User: What surface of the target does this binder cover? The target is an anti-sigma factor antagonist from the Bacteroidota/Chlorobiota group, and the design is a 66-residue minibinder.

Target sequence: MEINKKLREGITVIELSGRCEIQDYDNLNEHLNLIVESGEKELILDLSSLHFINSAGLRALIVTVQKMSGAGGRVVFCCVNETIEKLFSITGYAPILQRFDSIEAASAHLKS

Starting binder: HPAADHVARRFAAALALLQDQTKKGQYKSRFEGLQREFNGTDSPARKEKIVYKMNILYDFLAPELQ

The predicted pose of the binder on its target:
């Protein structure tokens, strides 16, 4: 799995690409923890190129949303495919995971 | 389907130990939904995708027992 950090209009974007498997967890968790510890208040998780995620990776995303929310920040997702949407639904976390169809919509929401 | 039978047995055992009755009902309902999807298709590929989701749900249930 590839993890790319970039800025979009002053907002941090973490782009996840490929497959999140057991060996990808430590790297993913490290990137996410650095964002939380940096004190950033807004984060976009771009899942447009993410094709598979295991339980550990999925939990790392959810925990990051919870930690950011507890610190007064906002995390949104964009471009979530049907498979990953189903995982949000069956784990019961869909109501607290804010999602947009595009990075443009996610960015616009966070700037409003 | 051995993988589906395996996760179903592990899920049922874990669910029986869960004390939170609200969470118990939620996990039960979600797994039963996946079982209906599994039984509603003859496609081996679709069955494998459903088993994957069943295992995800189990992995979220198991930590609740502590």
């Amino acid at each position: 799995m590839e993890i790319n950090k970039k800025l979009r209009e002053g907002i941090t974007v973490i782009e996840l690409s490929g497959r999140c498997e057991i060996q990808d967890y430590d790297n993913l968790n490290e990137h996410l923890n650095l964002i939380v510890e940096s004190g950033e208040k807004e984060l976009i998780l771009d899942l447009s190129s993410l094709h598979f995620i295991n339980s550990a990776g999925l939990r790392a995303l959810i925990v990051t949303v919870q930690k950011m929310s507890g610190a007064g920040g906002r995390v949104v997702f964009c471009c979530v495919n049907e498979t990953i949407e189903k995982l949000f639904s069956i784990t019961g976390y869909a109501p607290i995971l804010q999602r947009f169809d595009s990075i443009e919509a996610a960015s616009a929401h966070l700037k409003s | 389907h051995p993988a589906a039978d395996h996760v179903a047995r592990r899920f049922a055992a874990a669910l029986a130990l869960l004390q939170d009755q609200t969470k118990k009902g939620q996990y039960k309902s979600r797994f039963e939904g996946l079982q209906r999807e599994f039984n509603g298709t003859d496609s081996p590929a679709r069955k494998e995708k459903i088993v994957y989701k069943m295992n995800i749900l189990y992995d979220f249930l198991a930590p609740e027992l502590q």

Reply: It covers a largely hydrophobic patch formed by the target's Phe52 to Asn54 loop and helical residues from Ser55 to Ile62 and from Thr83 to Tyr93. Target Arg59 and Lys86 add positive charge. The binder meets this surface with its second and third helices. All structures and outcomes here are computed, not measured.

User: Round 1 combines E37W and Y52H. What happens?

Reply: The variant is a poorer predicted binder than the start. Originally, binder Glu37 forms a salt bridge with target Lys86, while binder Tyr52 rests against target Phe52 and Leu87 and hydrogen-bonds to the backbone of target Ile53. The variant has no reliable placement. Losing the charge pair or shrinking the ring could each matter.

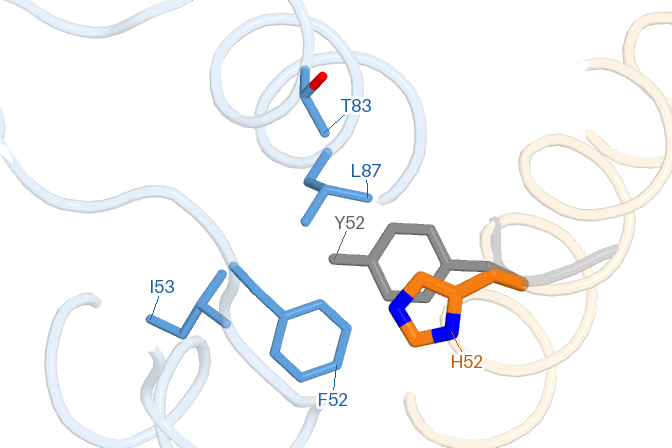
Y52H overlaid on the earlier pose, with the old side chain gray, the new one orange, and target Phe52, Ile53, Thr83 and Leu87 blue. Throughout, dashed lines are the polar contacts of just the one model drawn; a bond that most other predictions lack is treated as absent in the text.

User: What about R30I in round 2?

Reply: It also gives a poorer predicted binder. Binder Arg30, on the second helix, lies against target Ile90. Isoleucine might seem a natural partner for that hydrophobic residue, but the modelled complex is too uncertain to show its contacts.

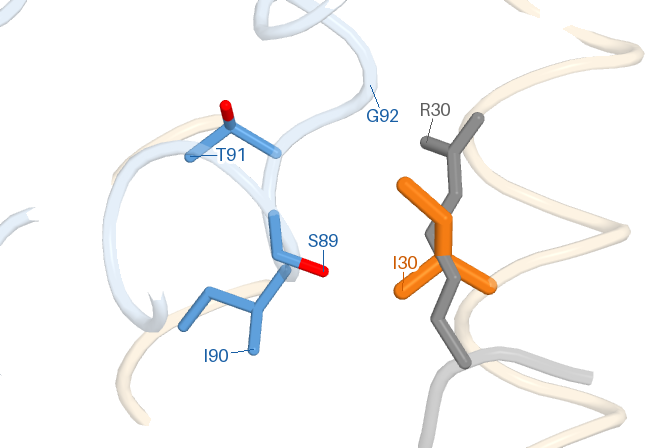
R30I beside target Ser89, Ile90, Thr91 and Gly92.

User: And E37F in round 3?

Reply: That makes a poorer predicted binder, with no dependable pose. Phenylalanine cannot form a salt bridge with target Lys86, so this single swap suggests that the binder's negative charge is useful there.

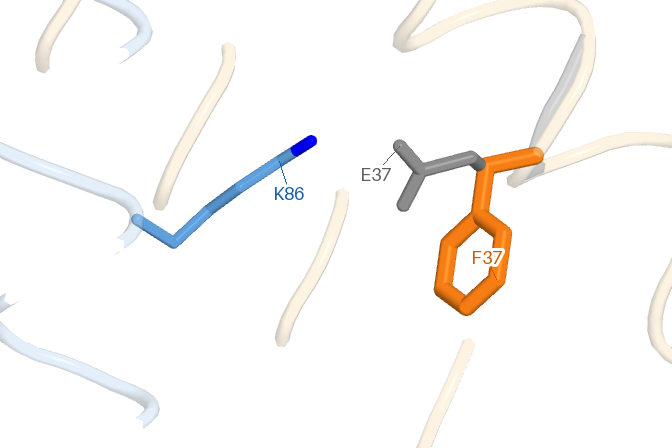
E37F superimposed on the earlier pose, near target Lys86.

User: Round 4 pairs R30F with D59Y. How does it fare?

Reply: It is a poorer predicted binder. Aromatic rings replace binder Arg30, next to target Ile90, and binder Asp59, which hydrogen-bonds to target Ser55. Where the rings would sit is unclear, and their effects cannot be separated.

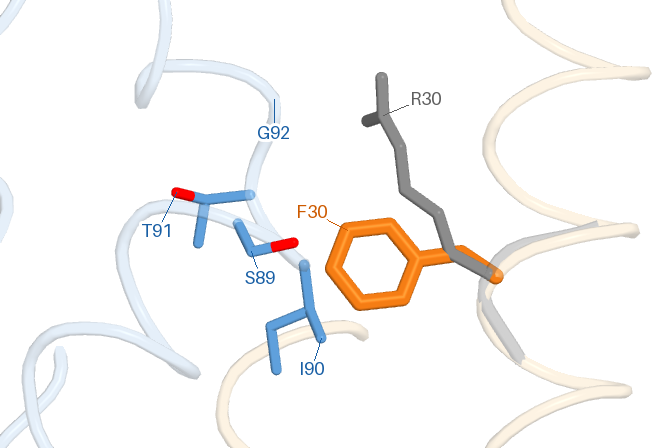
R30F laid over the earlier pose, with target Ser89, Ile90, Thr91 and Gly92.

User: What does R30K do in round 5?

Reply: This conservative swap yields a poorer predicted binder, again without a trustworthy pose. Lysine keeps the positive charge, so charge alone seems insufficient. Arginine's reach and flat guanidinium group may suit the surface around target Ile90 better than lysine or isoleucine does.

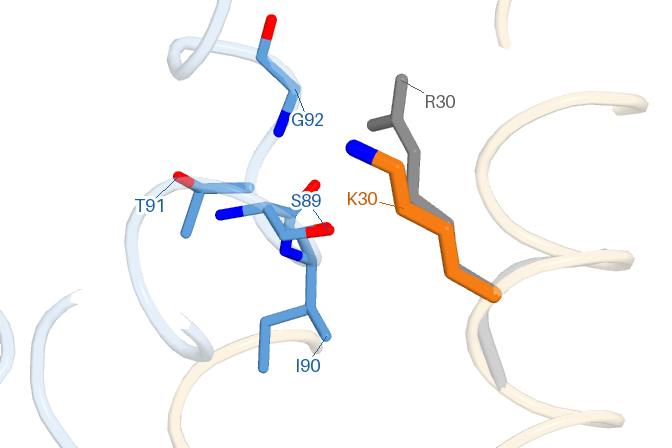
R30K on the earlier pose, beside target Ser89, Ile90, Thr91 and Gly92.

User: Round 6 brings I56Y and F60T. What is the result?

Reply: The result is a poorer predicted binder. On the binder's third helix, Ile56 contacts target Asn54, Ser55 and Leu87, and binder Phe60 nestles among target Leu58, Arg59, Ile62, Thr91 and Tyr93. Tyrosine may crowd the first site and threonine underfill the second, but no convincing arrangement emerges to check either idea.

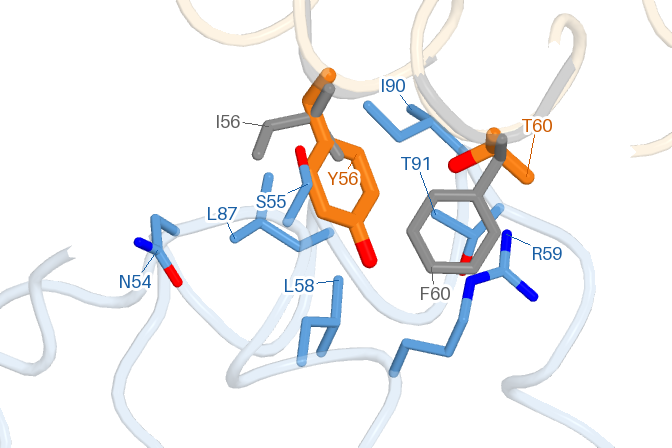
I56Y and F60T overlaid on the earlier pose, among target Asn54, Ser55, Leu58, Arg59, Leu87, Ile90 and Thr91.

User: How about Y52L with D59F in round 7?

Reply: Together they make a poorer predicted binder, so the start remains the working design. Neither new side chain can supply the old hydrogen bonds, from binder Tyr52 to the target Ile53 backbone and from binder Asp59 to target Ser55. That is a plausible cost, though the variant's placement is unresolved.

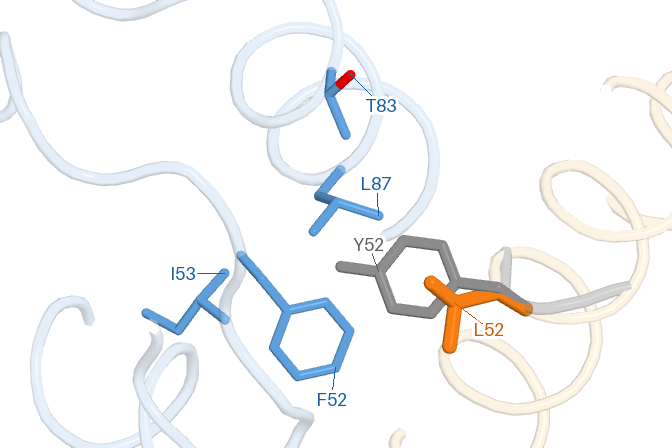
Y52L superimposed on the earlier pose, near target Phe52, Ile53, Thr83 and Leu87.

User: What comes of P63A in round 8?

Reply: It is a far better predicted binder and becomes the working design. Both proline and alanine only graze target Arg59, so direct contact does not explain the gain. Elsewhere, binder Leu57 now meets target Ile90. Proline lacks the backbone amide hydrogen that helices use, so replacing it may let the third helix settle more favorably against the target.

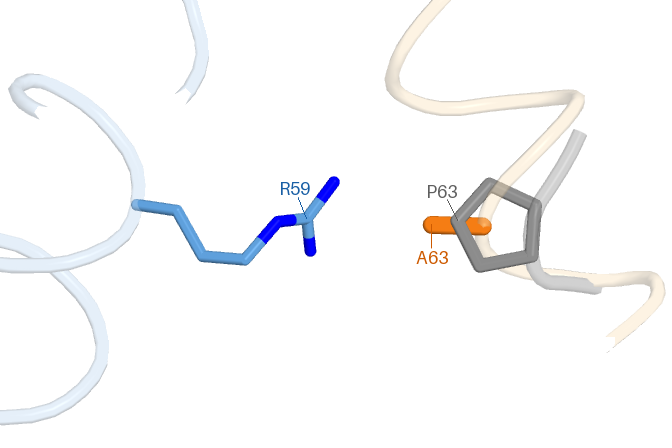
P63A next to target Arg59.

User: Round 9 adds G25E and K53F. How do they compare?

Reply: They produce a far better predicted binder, and both join Ala63 in the working design. Binder position 25 has no consistent target contact before or after. Binder Lys53 touches target Lys86 and Ile90, whereas Phe53 also reaches target Thr83 and Leu87, and binder Lys49 gains a hydrogen bond to target Thr83. The ring plausibly covers more hydrophobic surface while removing a positive charge near target Lys86, although this round alone cannot divide the credit.

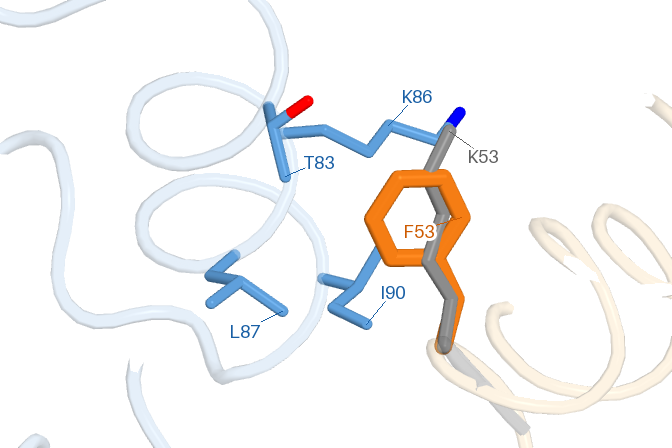
K53F among target Thr83, Lys86, Leu87 and Ile90.

User: What happens with L34K and F60H in round 10?

Reply: The variant is a far poorer predicted binder than the working design and cannot be placed reliably. Binder Leu34 ordinarily leans on target Ile90, and binder Phe60 occupies the site around target Leu58 and Ile62. Both swaps put more polar groups at hydrophobic contacts, so either could be responsible.

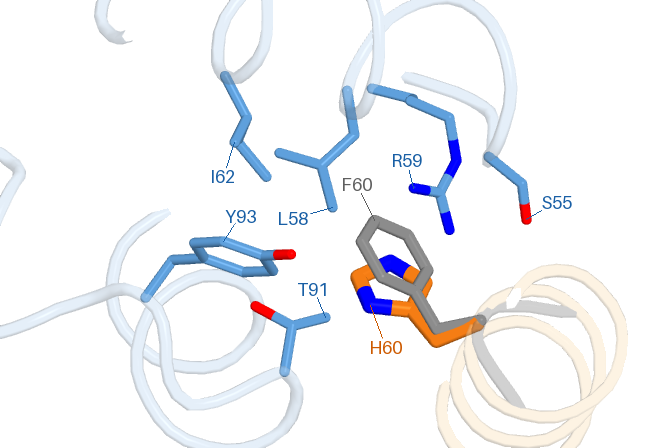
F60H laid over the earlier pose, with target Ser55, Leu58, Arg59, Ile62, Thr91 and Tyr93.

User: And F60Y in round 11?

Reply: That is a far poorer predicted binder too. Tyrosine keeps contact with target Leu58, Arg59 and Thr91 and adds a hydrogen bond to the Arg59 backbone, but loses target Ile62 and Tyr93. Accommodating the hydroxyl probably shifts the ring, and the new bond does not appear to repay the lost packing.

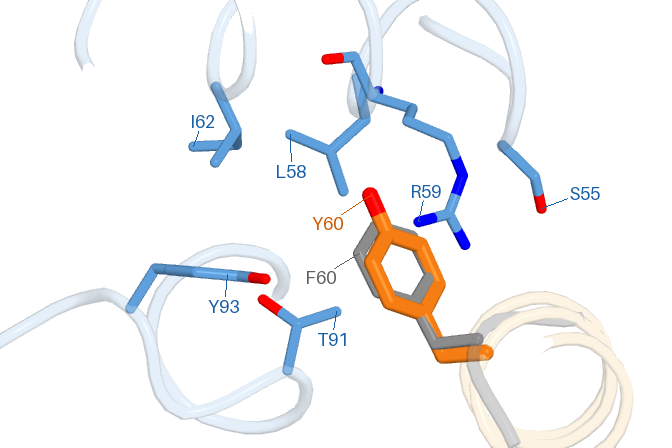
F60Y surrounded by target Ser55, Leu58, Arg59, Ile62, Thr91 and Tyr93.

User: How does E37V do in round 12?

Reply: Valine makes it a poorer predicted binder. The salt bridge to target Lys86 disappears, and the short, uncharged side chain finds no lasting contact to replace it.

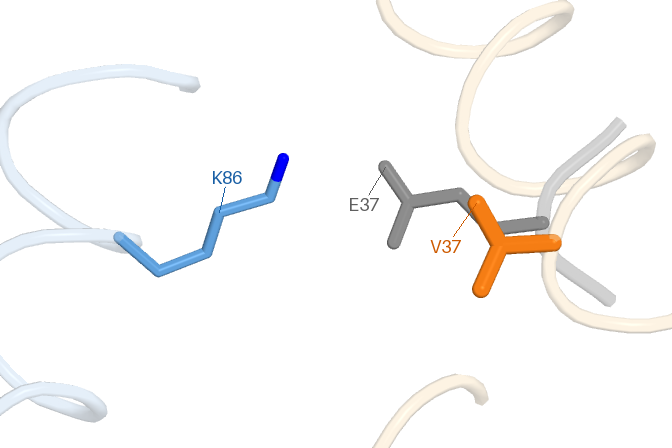
E37V near target Lys86.

User: Round 13 is F53M. What changes?

Reply: The design becomes a poorer predicted binder. Methionine retains target Thr83, Lys86 and Leu87 but loses Ile90. A flexible hydrophobic chain apparently covers this patch less fully than a broad ring.

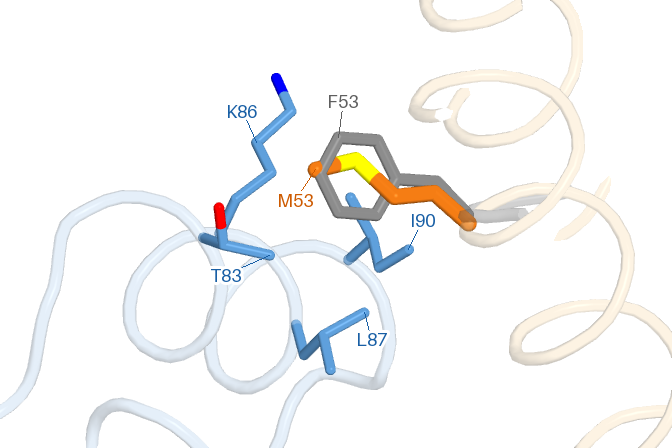
F53M with target Thr83, Lys86, Leu87 and Ile90.

User: What about K49M and A63E in round 14?

Reply: The variant is a comparable predicted binder, and neither swap is kept. Binder Met49 only brushes target Thr83, losing lysine's hydrogen bond, while binder Glu63 makes fuller contact with target Arg59 than alanine does. The effects may cancel, or both may be small.

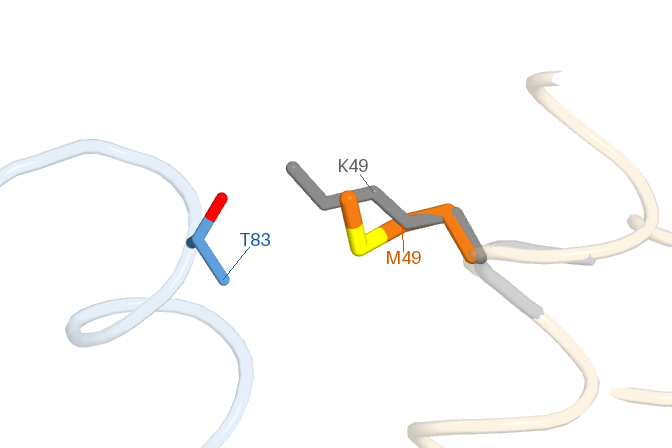
K49M beside target Thr83.

User: Round 15 combines F53L and I56M. Where does it land?

Reply: It comes out a far poorer predicted binder. Binder Leu53 keeps target Lys86, Leu87 and Ile90 but loses Thr83. Binder Met56 keeps isoleucine's partners and adds target Leu58, and binder Arg30 gains a hydrogen bond to the target Ile90 backbone. Added contacts thus need not mean a better fit. Losing the ring or introducing a more flexible chain could each contribute.

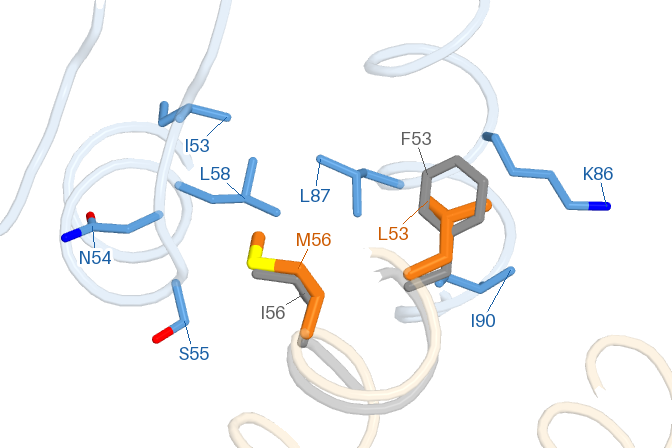
I56M and F53L amid target Ile53, Asn54, Ser55, Leu58, Lys86, Leu87 and Ile90.

User: What does F53K do in round 16?

Reply: Restoring lysine gives a far poorer predicted binder. The side chain loses target Thr83 and Leu87, and the hydrogen bond from binder Lys49 to target Thr83 goes too. Because binder Glu25 is still present, this isolates position 53 and points to Phe53 as the main source of the gain in round 9.

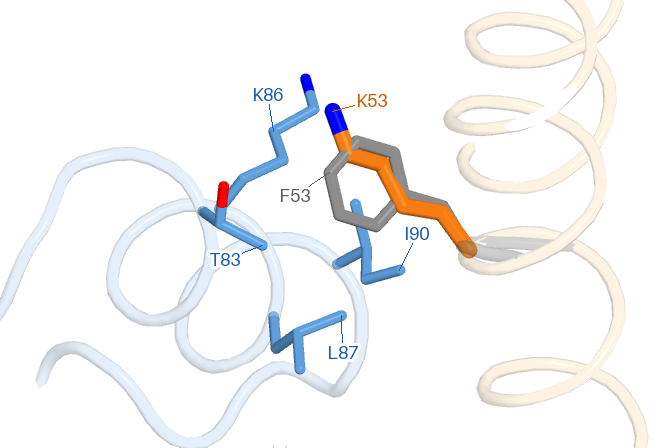
F53K near target Thr83, Lys86, Leu87 and Ile90.

User: And E37R in round 17?

Reply: Reversing the charge makes a poorer predicted binder. The salt bridge gives way to a positive group close to target Lys86, which probably repels it. Together with the phenylalanine and valine results, this supports an acidic residue here.

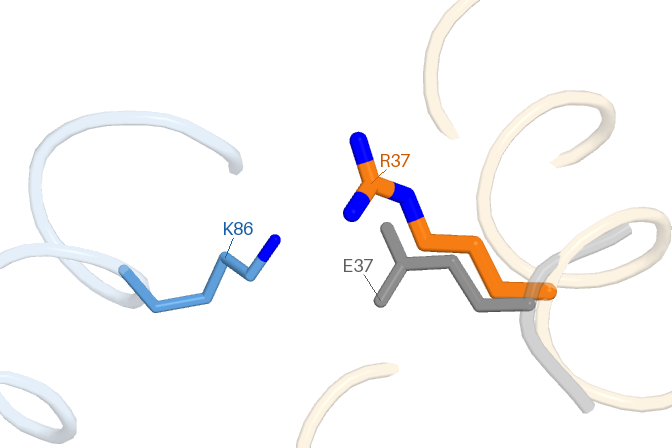
E37R beside target Lys86.

User: How does L57F fare in round 18?

Reply: It is a poorer predicted binder. Like leucine, the new ring touches target Ile90, but binder Phe53 loses its own contact with that residue, while binder Phe60 picks up target Ser55. The larger side chain may be crowding its neighbors.

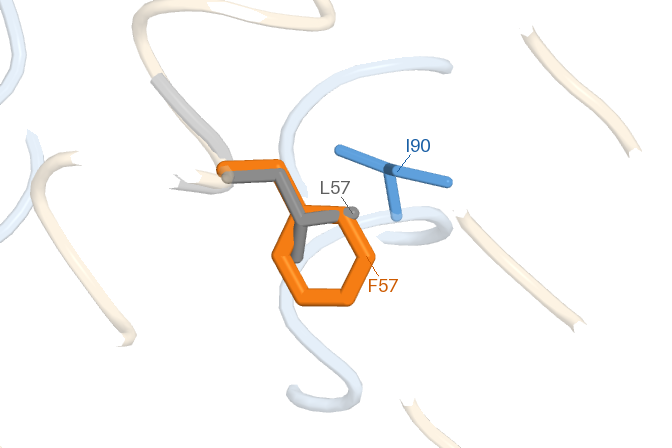
L57F next to target Ile90.

User: Which design is best overall?

Reply: The working design from round 9, carrying G25E, K53F and P63A. It is a far better predicted binder than the start, with a confidently modelled interface.

Its sequence: HPAADHVARRFAAALALLQDQTKKEQYKSRFEGLQREFNGTDSPARKEKIVYFMNILYDFLAAELQ

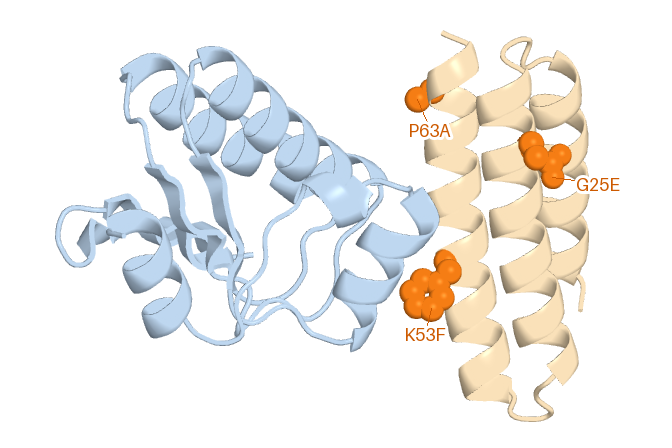
The whole final complex, with the target pale blue, the binder pale orange, and side chains that differ from the start as orange spheres.

User: So what does this target want from a binder?

Reply: The predictions favor a closely fitted hydrophobic face on the binder's third helix. The clearest preferences are phenylalanine at binder position 53, spanning target Thr83, Lys86, Leu87 and Ile90, and phenylalanine at binder position 60, reaching target Ile62 and Tyr93. They also favor leucine over phenylalanine at binder position 57, and alanine over proline at 63.

On the second helix, they favor binder Glu37 opposite target Lys86, and binder Arg30, which in the best design rests on target Ile90 and hydrogen-bonds to the target Thr91 backbone. Binder Leu34, Tyr52, Ile56 and Asp59 add packing or hydrogen bonds and look worth keeping, though they change only in paired swaps.

The predictions argue against lysine or methionine at binder position 53, a hydroxyl on the ring at 60, extra bulk at 57, and removing or reversing the charge at 37.